The target is a type II toxin-antitoxin system RelE/ParE family toxin from Gammaproteobacteria.

Target sequence: MANYPLRFQSRAEKDLAGLPRKDQIHIIKGITALQNNLFGDIKKLKSTHPEYRLRVGDYRILFEIVDSIIIIHRVGHRREIYR

Starting nanobody, numbered sequentially along the chain: QVQLVESGGGLVQAGGSLRLSCAASGYTSDILLMGWFRQAPGKEREGVAAMFSTVSLALYADSVKGRFTISRDKGKNTVYLQMDSLKPEDTATYYCAAERLNSGEFGYDQWGQGTQVTVSS

The two are predicted to dock like this:
Amino acid sequence: MANYPLRFQSRAEKDLAGLPRKDQIHIIKGITALQNNLFGDIKKLKSTHPEYRLRVGDYRILFEIVDSIIIIHRVGHRREIYR
Amino acid sequence: QVQLVESGGGLVQAGGSLRLSCAASGYTSDILLMGWFRQAPGKEREGVAAMFSTVSLALYADSVKGRFTISRDKGKNTVYLQMDSLKPEDTATYYCAAERLNSGEFGYDQWGQGTQVTVSS
Repeated sequence: MANYPLRFQSRAEKDLAGLPRKDQIHIIKGITALQNNLFGDIKKLKSTHPEYRLRVGDYRILFEIVDSIIIIHRVGHRREIYR
Repeated sequence: QVQLVESGGGLVQAGGSLRLSCAASGYTSDILLMGWFRQAPGKEREGVAAMFSTVSLALYADSVKGRFTISRDKGKNTVYLQMDSLKPEDTATYYCAAERLNSGEFGYDQWGQGTQVTVSS
């Protein structure tokens, strides 16, 4: 079973800190599950960086994978994350 | 299995400080969140502070914001609760708790035995 290390960029931590506690927990559970063989509702975005998106309810998590490390860039509501 | 061991409780005068520690041992790889609850006699258990294992993000009850600080050792499964400006109403048994990713339920599924904090006026 593949287990990917996680890193959070400072902006992603700030994004999370601004969310309600229940949503923070839900999102972080989804991100943690990603470490297990890339489990989750993932989409590769065309012509974007970072190129991957994880869906957790109404939230979207933007990430990349570099040398088998998951790097979390942004967390936000689906309407606000793609600005 | 995960074992949680609290330490650092005691008797302190109002306005004083205490530092609680909680060390997690055993199968710790799937710990999502570690934190502290407290229960005073005749009251319901309440959440005090918690910290995620995978991101530097802390959660606090409103009653302790600005007075209590949760932290953890870099690369270790030990969390600390620095309690400053203590008040008699902080008197309680303080429990360390952990939520694992694969518990099958939402909420904390591992608990310590508790440590007593008594704040005298």

Every structure and every change in binding described here was computed, not measured.

## Mutant 1: position 99

The first mutant carried Glu99→Arg, a charge reversal in the nanobody's CDR3. The starting design had no reliable pose on the target, so the glutamate had no identifiable partner. Computed binding went down. The mutant also lacked a reliable pose, leaving no contacts to explain the loss.

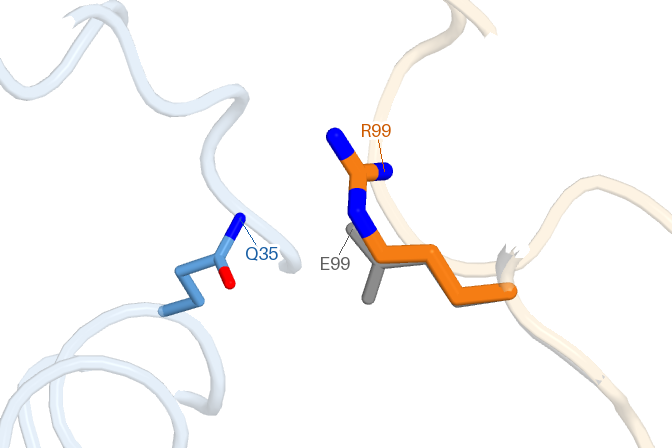
Glu99→Arg near target Gln35 in superimposed models, with the old side chain gray, the new one orange and target residues blue. Here and below, any dashes link polar atoms that lie close in one sampled model; the description keeps to bonds found in a majority of the models.

## Mutant 2: position 107

Gly107→Gln added a polar side chain to CDR3 of the starting design, at a position with no known contact. Predicted binding was essentially unchanged. The placement on the target stayed uncertain, and the replacement was not kept.

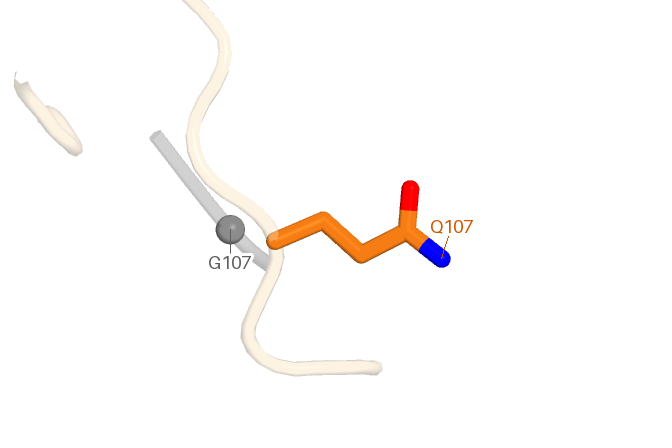
Gly107→Gln, with no target residue close enough to be drawn.

## Mutant 3: positions 52, 99 and 106

Phe52→Tyr + Glu99→Lys + Phe106→Ile altered one CDR2 and two CDR3 residues, none with an established partner. The combination came out behind the starting design in the prediction, again without a dependable pose. Both mutants with a positive charge at 99 had now lost ground, but here the cost could not be pinned on one replacement.

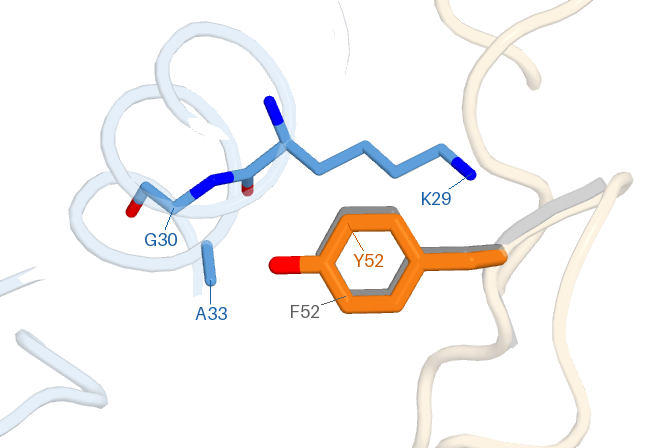
Phe52→Tyr in superimposed models, with target Lys29, Gly30 and Ala33.

## Mutant 4: positions 57 and 106

Leu57→Lys + Phe106→Gly exchanged hydrophobic residues in CDR2 and CDR3 for a charged one and a flexible one. Neither original had defined contacts. The pair was predicted to weaken binding. Less greasy surface to bury may have been the reason, though no credible pose emerged to support that idea.

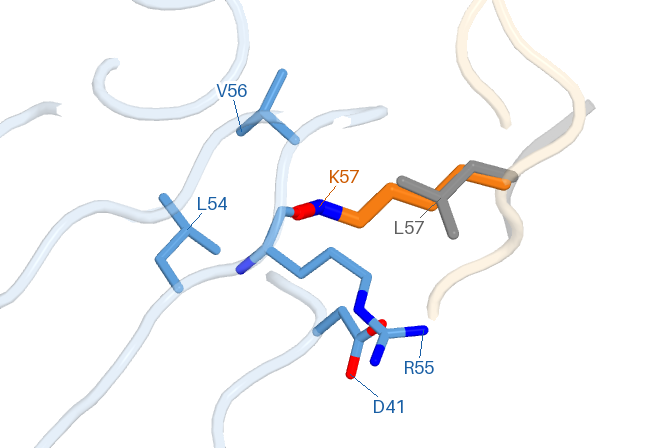
Leu57→Lys in superimposed models, with target Asp41, Leu54, Arg55 and Val56.

## Mutant 5: positions 52 and 54

Phe52→Tyr + Thr54→Ile changed two CDR2 residues of the starting design, whose contacts were still unresolved. This mutant came out ahead in the prediction and became the current lead.

A defined pose now appeared. Tyr52 hydrogen-bonded to target Gln24 and lay against Gln24, Ile25 and Ile28, while Ile54 nestled against target Leu6, Ile28 and Ile31. Tyrosine offers both a ring and a polar tip, which suits a mixed surface, and isoleucine plausibly matched the hydrophobic patch better than threonine. Their separate contributions were not resolved.

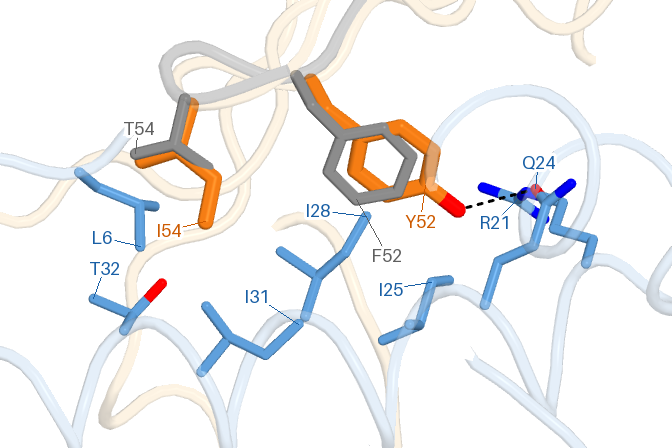
Thr54→Ile + Phe52→Tyr, with target Leu6, Gln24, Ile25, Ile28 and Ile31.

## Mutant 6: positions 52 and 108

Tyr52→Leu + Tyr108→Asp replaced two rings in the current lead. Tyr52 held target Gln24, Ile25 and Ile28, whereas Tyr108 in CDR3 only grazed target Arg21. Computed binding fell sharply, and the pose became unreliable. Leucine has neither a flat ring nor a hydroxyl, which made position 52 the likelier cause, although Asp108 may have contributed.

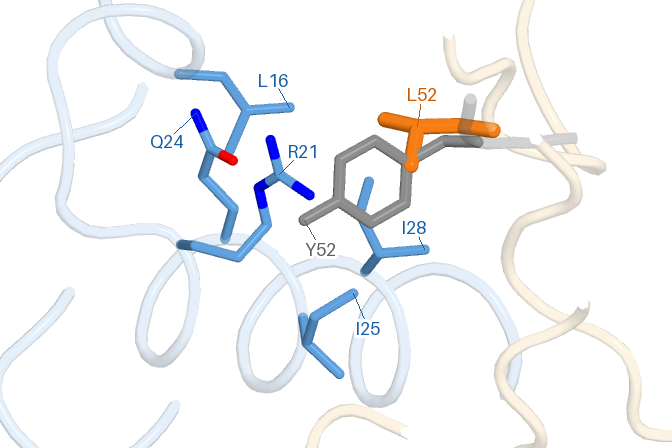
Tyr52→Leu, with target Arg21, Gln24, Ile25 and Ile28.

## Mutant 7: positions 52 and 103

In Tyr52→Ala + Ser103→Asn, the tyrosine on target Gln24, Ile25 and Ile28 was changed along with a CDR3 serine that brushed target Lys29. The result was computed to be strongly unfavorable. No convincing pose remained. A methyl group could hardly cover the surface the ring had covered, though Asn103 was not tested alone.

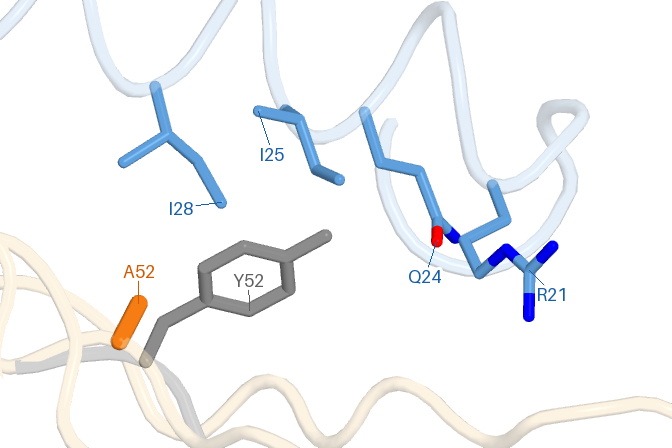
Tyr52→Ala, with target Arg21, Gln24, Ile25 and Ile28.

## Mutant 8: positions 52, 54 and 102

Tyr52→Phe + Ile54→Thr + Asn102→Gly restored the original CDR2, replacing the residues that spanned the target from Gln24 to Ile31 and Leu6. Asn102 in CDR3 had no persistent contact. The mutant was predicted to bind more weakly than the current lead. Like the starting design, it had no settled pose, consistent with the CDR2 pair anchoring the complex.

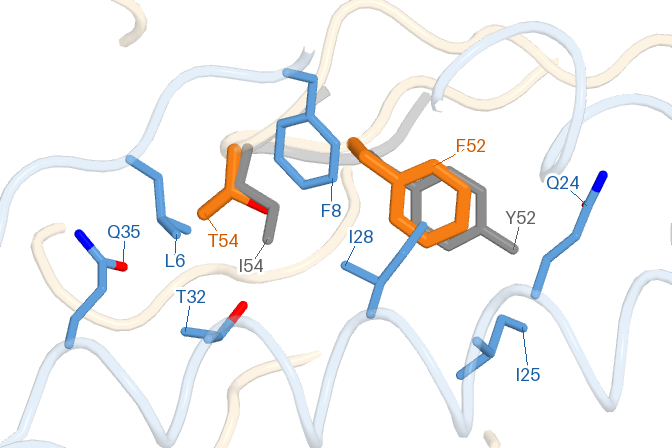
Ile54→Thr + Tyr52→Phe, with target Leu6, Phe8, Gln24, Ile25 and Ile28.

## Mutant 9: position 106

Phe106→Asp put an acid in place of a CDR3 ring that made no lasting contact with the target. The prediction was about level with the current lead, which stayed in place. Aspartate found no steady partner either, so this drastic chemical change probably mattered little because it lay outside that design's interface.

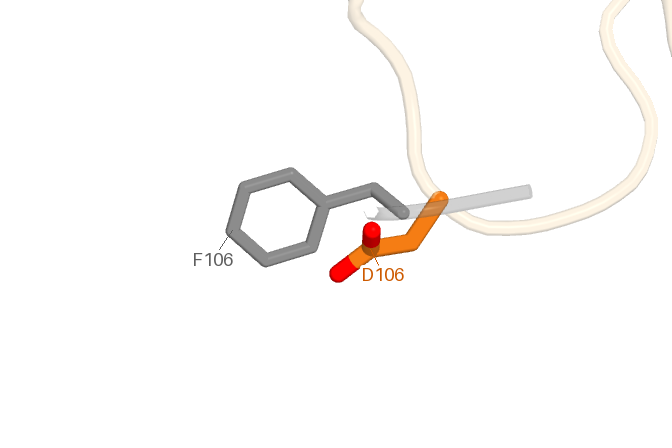
Phe106→Asp, with no target residue within drawing distance.

## Mutant 10: positions 32 and 54

Leu32→Trp + Ile54→Trp enlarged two contact residues. Leu32 in CDR1 rested on target Ile25 and Ile28, and Ile54 on target Leu6, Ile28 and Ile31. Together they were predicted to weaken binding greatly, and the pose was lost. Both original side chains converged on Ile28, where there may have been too little room for two indole rings.

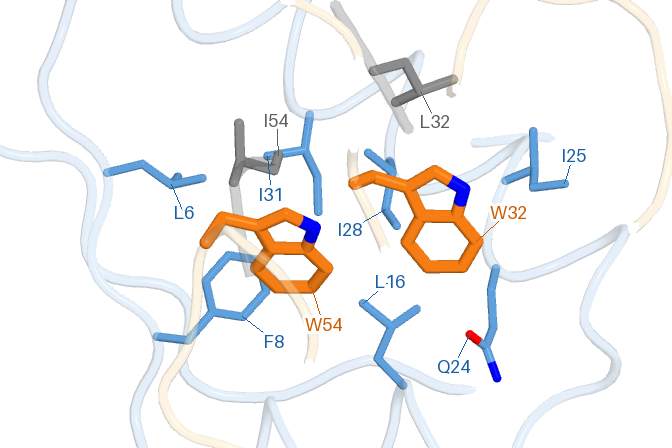
Ile54→Trp + Leu32→Trp, with target Leu6, Phe8, Ile25, Ile28 and Ile31.

## Mutant 11: position 32

Leu32→Ile moved a branch point in the CDR1 side chain touching target Ile25 and Ile28, without changing its size. Computed binding went up, and this mutant took over as the current lead.

Ile32 now met target Lys29 and Thr32, further along the helix, and the nanobody's Leu101 gained a contact with target Ala33. This single replacement earned the credit. Since the two isomers are similarly hydrophobic, the gain probably came from shape, with earlier branching letting CDR1 and CDR3 settle better against the helix.

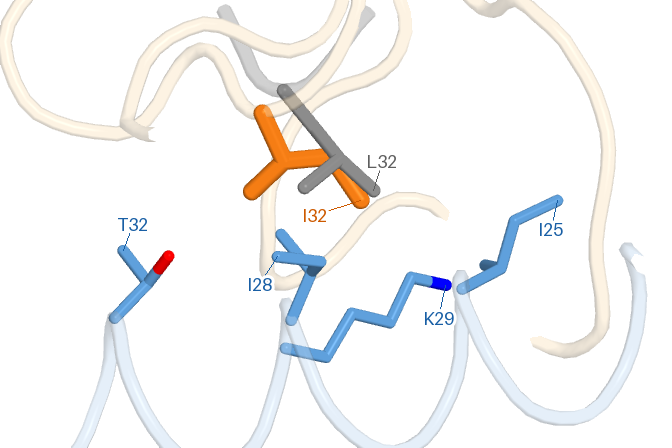
Leu32→Ile, with target Ile25, Ile28, Lys29 and Thr32.

## Mutant 12: positions 54, 101 and 103

Ile54→Gln + Leu101→Lys + Ser103→Asp introduced one amide and two charges. In the current lead, Ile54 touched target Leu6, Phe8, Ile28 and Ile31, Leu101 leaned on target Lys29 and Ala33, and Ser103 skimmed Lys29. The mutant came out far behind in the prediction, with no trustworthy pose. Glutamine is costly to bury among hydrocarbons, and Lys101 may have repelled target Lys29. The three effects could not be separated.

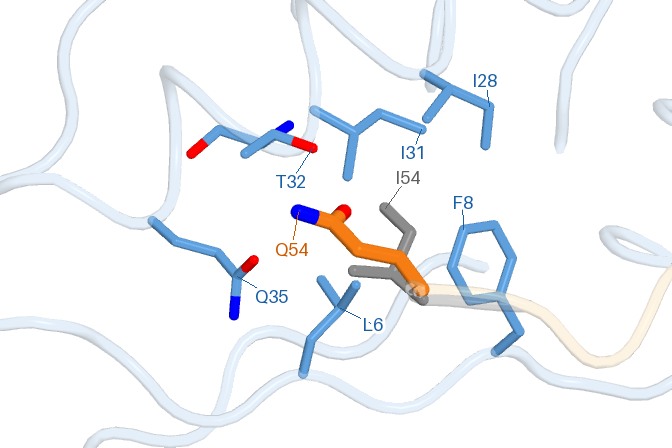
Ile54→Gln in superimposed models, with target Leu6, Phe8, Ile28 and Ile31.

## Mutant 13: positions 33 and 99

Leu33→Pro + Glu99→Trp changed a CDR1 residue without steady target contacts and the glutamate that, in the current lead, lay against target Lys29 in a salt bridge. Predicted binding dropped steeply, and the nanobody could no longer be placed with confidence. Proline may have distorted the backbone beside Ile32, while tryptophan removed the charge pairing and added considerable bulk. Either could have been responsible.

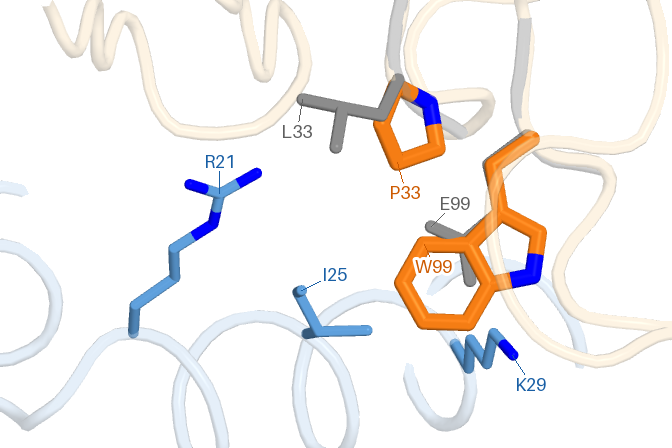
Glu99→Trp + Leu33→Pro in superimposed models, with target Arg21, Ile25 and Lys29.

## Mutant 14: positions 54 and 57

Ile54→Leu + Leu57→Met kept both CDR2 positions hydrophobic. Ile54 sat among target Leu6, Phe8, Ile28 and Ile31, and Leu57 covered target Leu16 and Ala17. The pair was computed to be unfavorable.

The pose survived, and Met57 kept the same two partners. Leu54, however, retained only Ile31, picked up target Thr32 and lost Leu6, Phe8 and Ile28. That pointed to side-chain shape at 54 as the likelier problem, without excluding a cost from methionine.

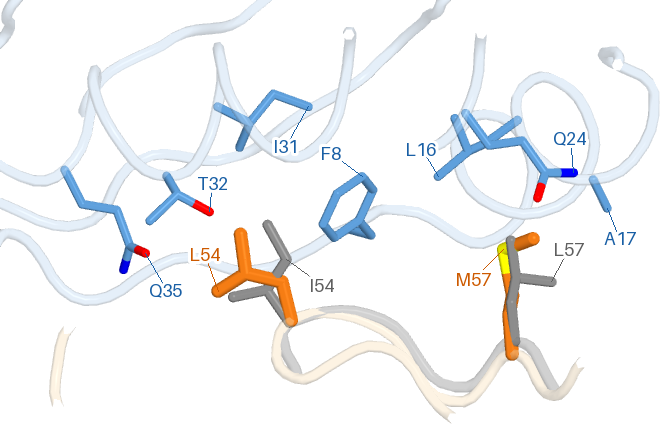
Ile54→Leu + Leu57→Met, with target Phe8, Leu16, Ala17, Ile31 and Thr32.

## Mutant 15: positions 52, 101 and 103

Tyr52→Asp + Leu101→Asp + Ser103→Trp involved the tyrosine on target Gln24, Ile25 and Ile28, the leucine on target Lys29 and Ala33, and the serine at the edge of Lys29. A large loss of binding was predicted, and no firm pose was found. Despite the basic target residues nearby, short carboxylates were probably poor substitutes for nonpolar packing. Trp103 may also have crowded the site.

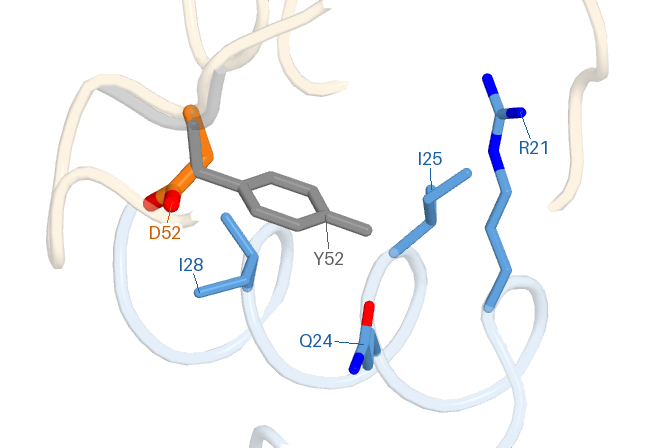
Tyr52→Asp in superimposed models, with target Arg21, Gln24, Ile25 and Ile28.

## Mutant 16: positions 30 and 106

Asp30→Ser + Phe106→Asp removed an acid from CDR1 and added one to CDR3, at two positions without regular target contact. Computed binding hardly moved, so the current lead was retained. Neither new side chain engaged the target consistently, echoing the earlier result with Asp106 alone.

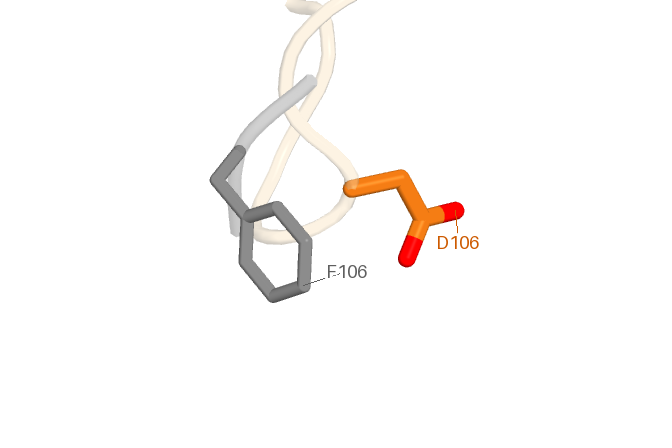
Phe106→Asp, with no target residue near enough to show.

## Mutant 17: positions 99, 105 and 107

Glu99→Ile + Glu105→Asp + Gly107→Glu redistributed the acids in CDR3. Glu99 formed the salt bridge to target Lys29, while Glu105 and Gly107 had no stable partners. The trio was predicted to strengthen binding, and all three replacements were carried forward in the new current lead.

Ile99 packed against target Ile25. Asp105 took over the Lys29 salt bridge, hydrogen-bonded to target His26 and touched both Ile25 and His26, while Glu107 made no steady contact. The nanobody's Ser103 also gained a backbone hydrogen bond to Lys29, and Phe106 now reached target Arg21 and Ile25. The loop apparently covered more hydrophobic surface while keeping a partner for the lysine, though no single replacement could be credited.

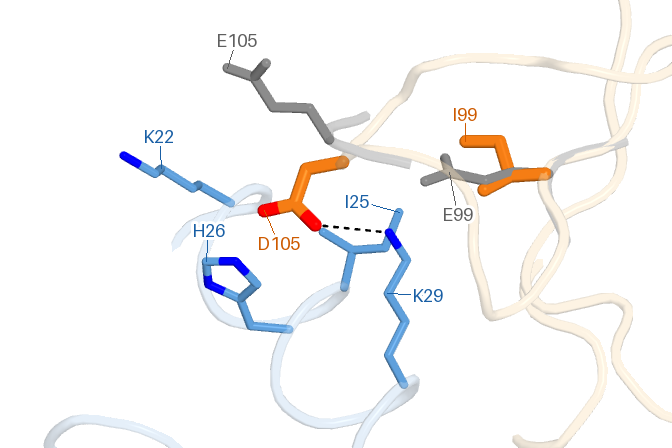
Glu105→Asp + Glu99→Ile in superimposed models, with target Lys22, Ile25, His26 and Lys29.

## Mutant 18: position 29

Ser29→Asn lengthened a CDR1 side chain that only just reached target Thr32. It made no appreciable difference to predicted binding and was not adopted. Asn29 grazed target Asn3 and Thr32, as befits a peripheral position. The hydrogen bond from Tyr52 to target Gln24 disappeared, suggesting that this bond alone did not account for the tyrosine's value.

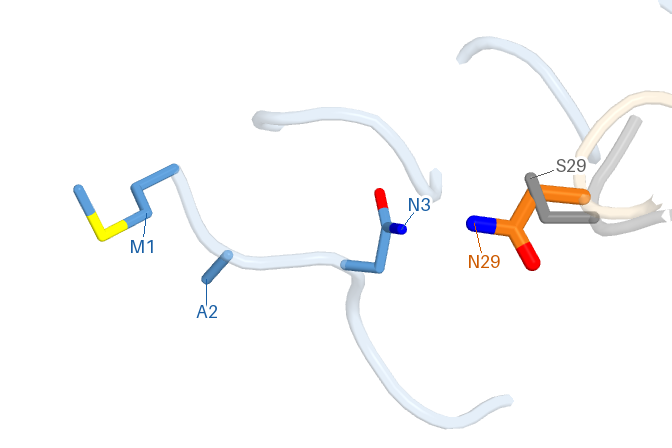
Ser29→Asn, with target Met1, Ala2 and Asn3.

## Mutant 19: positions 57, 105 and 106

Leu57→Val + Asp105→Asn + Phe106→Leu made three chemically conservative swaps. Leu57 covered target Leu16 and Ala17, Asp105 engaged target Ile25, His26 and Lys29, and Phe106 lay on target Arg21 and Ile25. Computed binding went down markedly.

The shorter Val57 reached only Ala17. Neutral Asn105 lost the salt bridge and the His26 contacts, making just a backbone hydrogen bond to Lys29, and Leu106 traded Arg21 for target Lys22. Ile99 also lost contact with target Ile25, as did Leu101 with target Ala33. The missing charge may have loosened CDR3, but all three swaps could have contributed.

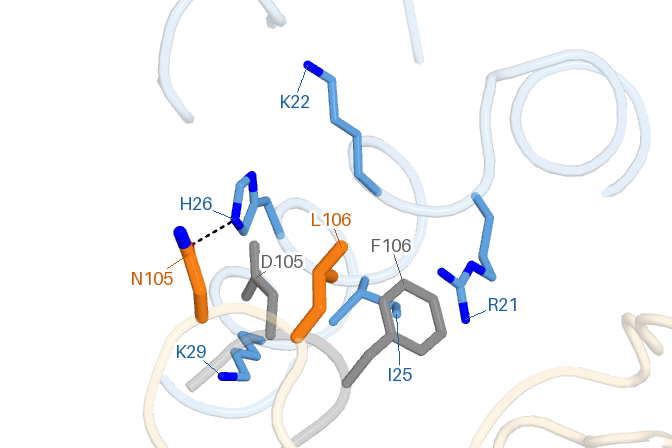
Phe106→Leu + Asp105→Asn, with target Arg21, Lys22, Ile25, His26 and Lys29.

## What the target wants

The best design was mutant 17, which carried Leu32→Ile + Phe52→Tyr + Thr54→Ile + Glu99→Ile + Glu105→Asp + Gly107→Glu. It came out far ahead of the start in the prediction, although confidence in its modelled interface was only moderate.

Final sequence: QVQLVESGGGLVQAGGSLRLSCAASGYTSDIILMGWFRQAPGKEREGVAAMYSIVSLALYADSVKGRFTISRDKGKNTVYLQMDSLKPEDTATYYCAAIRLNSGDFEYDQWGQGTQVTVSS

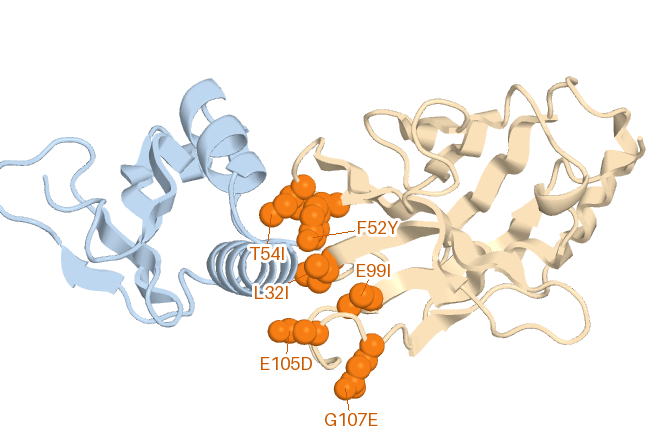
The whole final complex, with the target pale blue, the nanobody pale orange and side chains that differ from the start as orange spheres.

The predictions favored close hydrophobic packing along the target helix bearing Ile25, Ile28 and Ile31, and on the adjoining strand residues Leu6 and Phe8. In CDR2, that meant tyrosine at 52 over target Gln24, Ile25 and Ile28, and isoleucine at 54 in the hydrophobic patch. The nanobody's Val55, Leu57 and Leu59 extended the contact to target Phe8 and Glu13, Leu16 and Ala17, and Arg21, respectively. In CDR1, isoleucine was preferred to leucine at 32, where it finally touched target Ile25, Lys29 and Thr32.

In CDR3, the favored arrangement combined nonpolar Ile99, Leu101 and Phe106 with polar partners for target His26 and Lys29, supplied by Asp105 and a backbone hydrogen bond at Ser103. Position 106 tolerated an acid while it lay off the interface, but that need not hold once it touches the target.

The predictions argued against nonaromatic residues at 52, polar or differently shaped ones at 54, tryptophan at 32 or 99, a positive charge at 99, either charge at 101 and a neutral residue at 105. Most of these cautions came from combined replacements, so they were less certain than the preference for Ile32.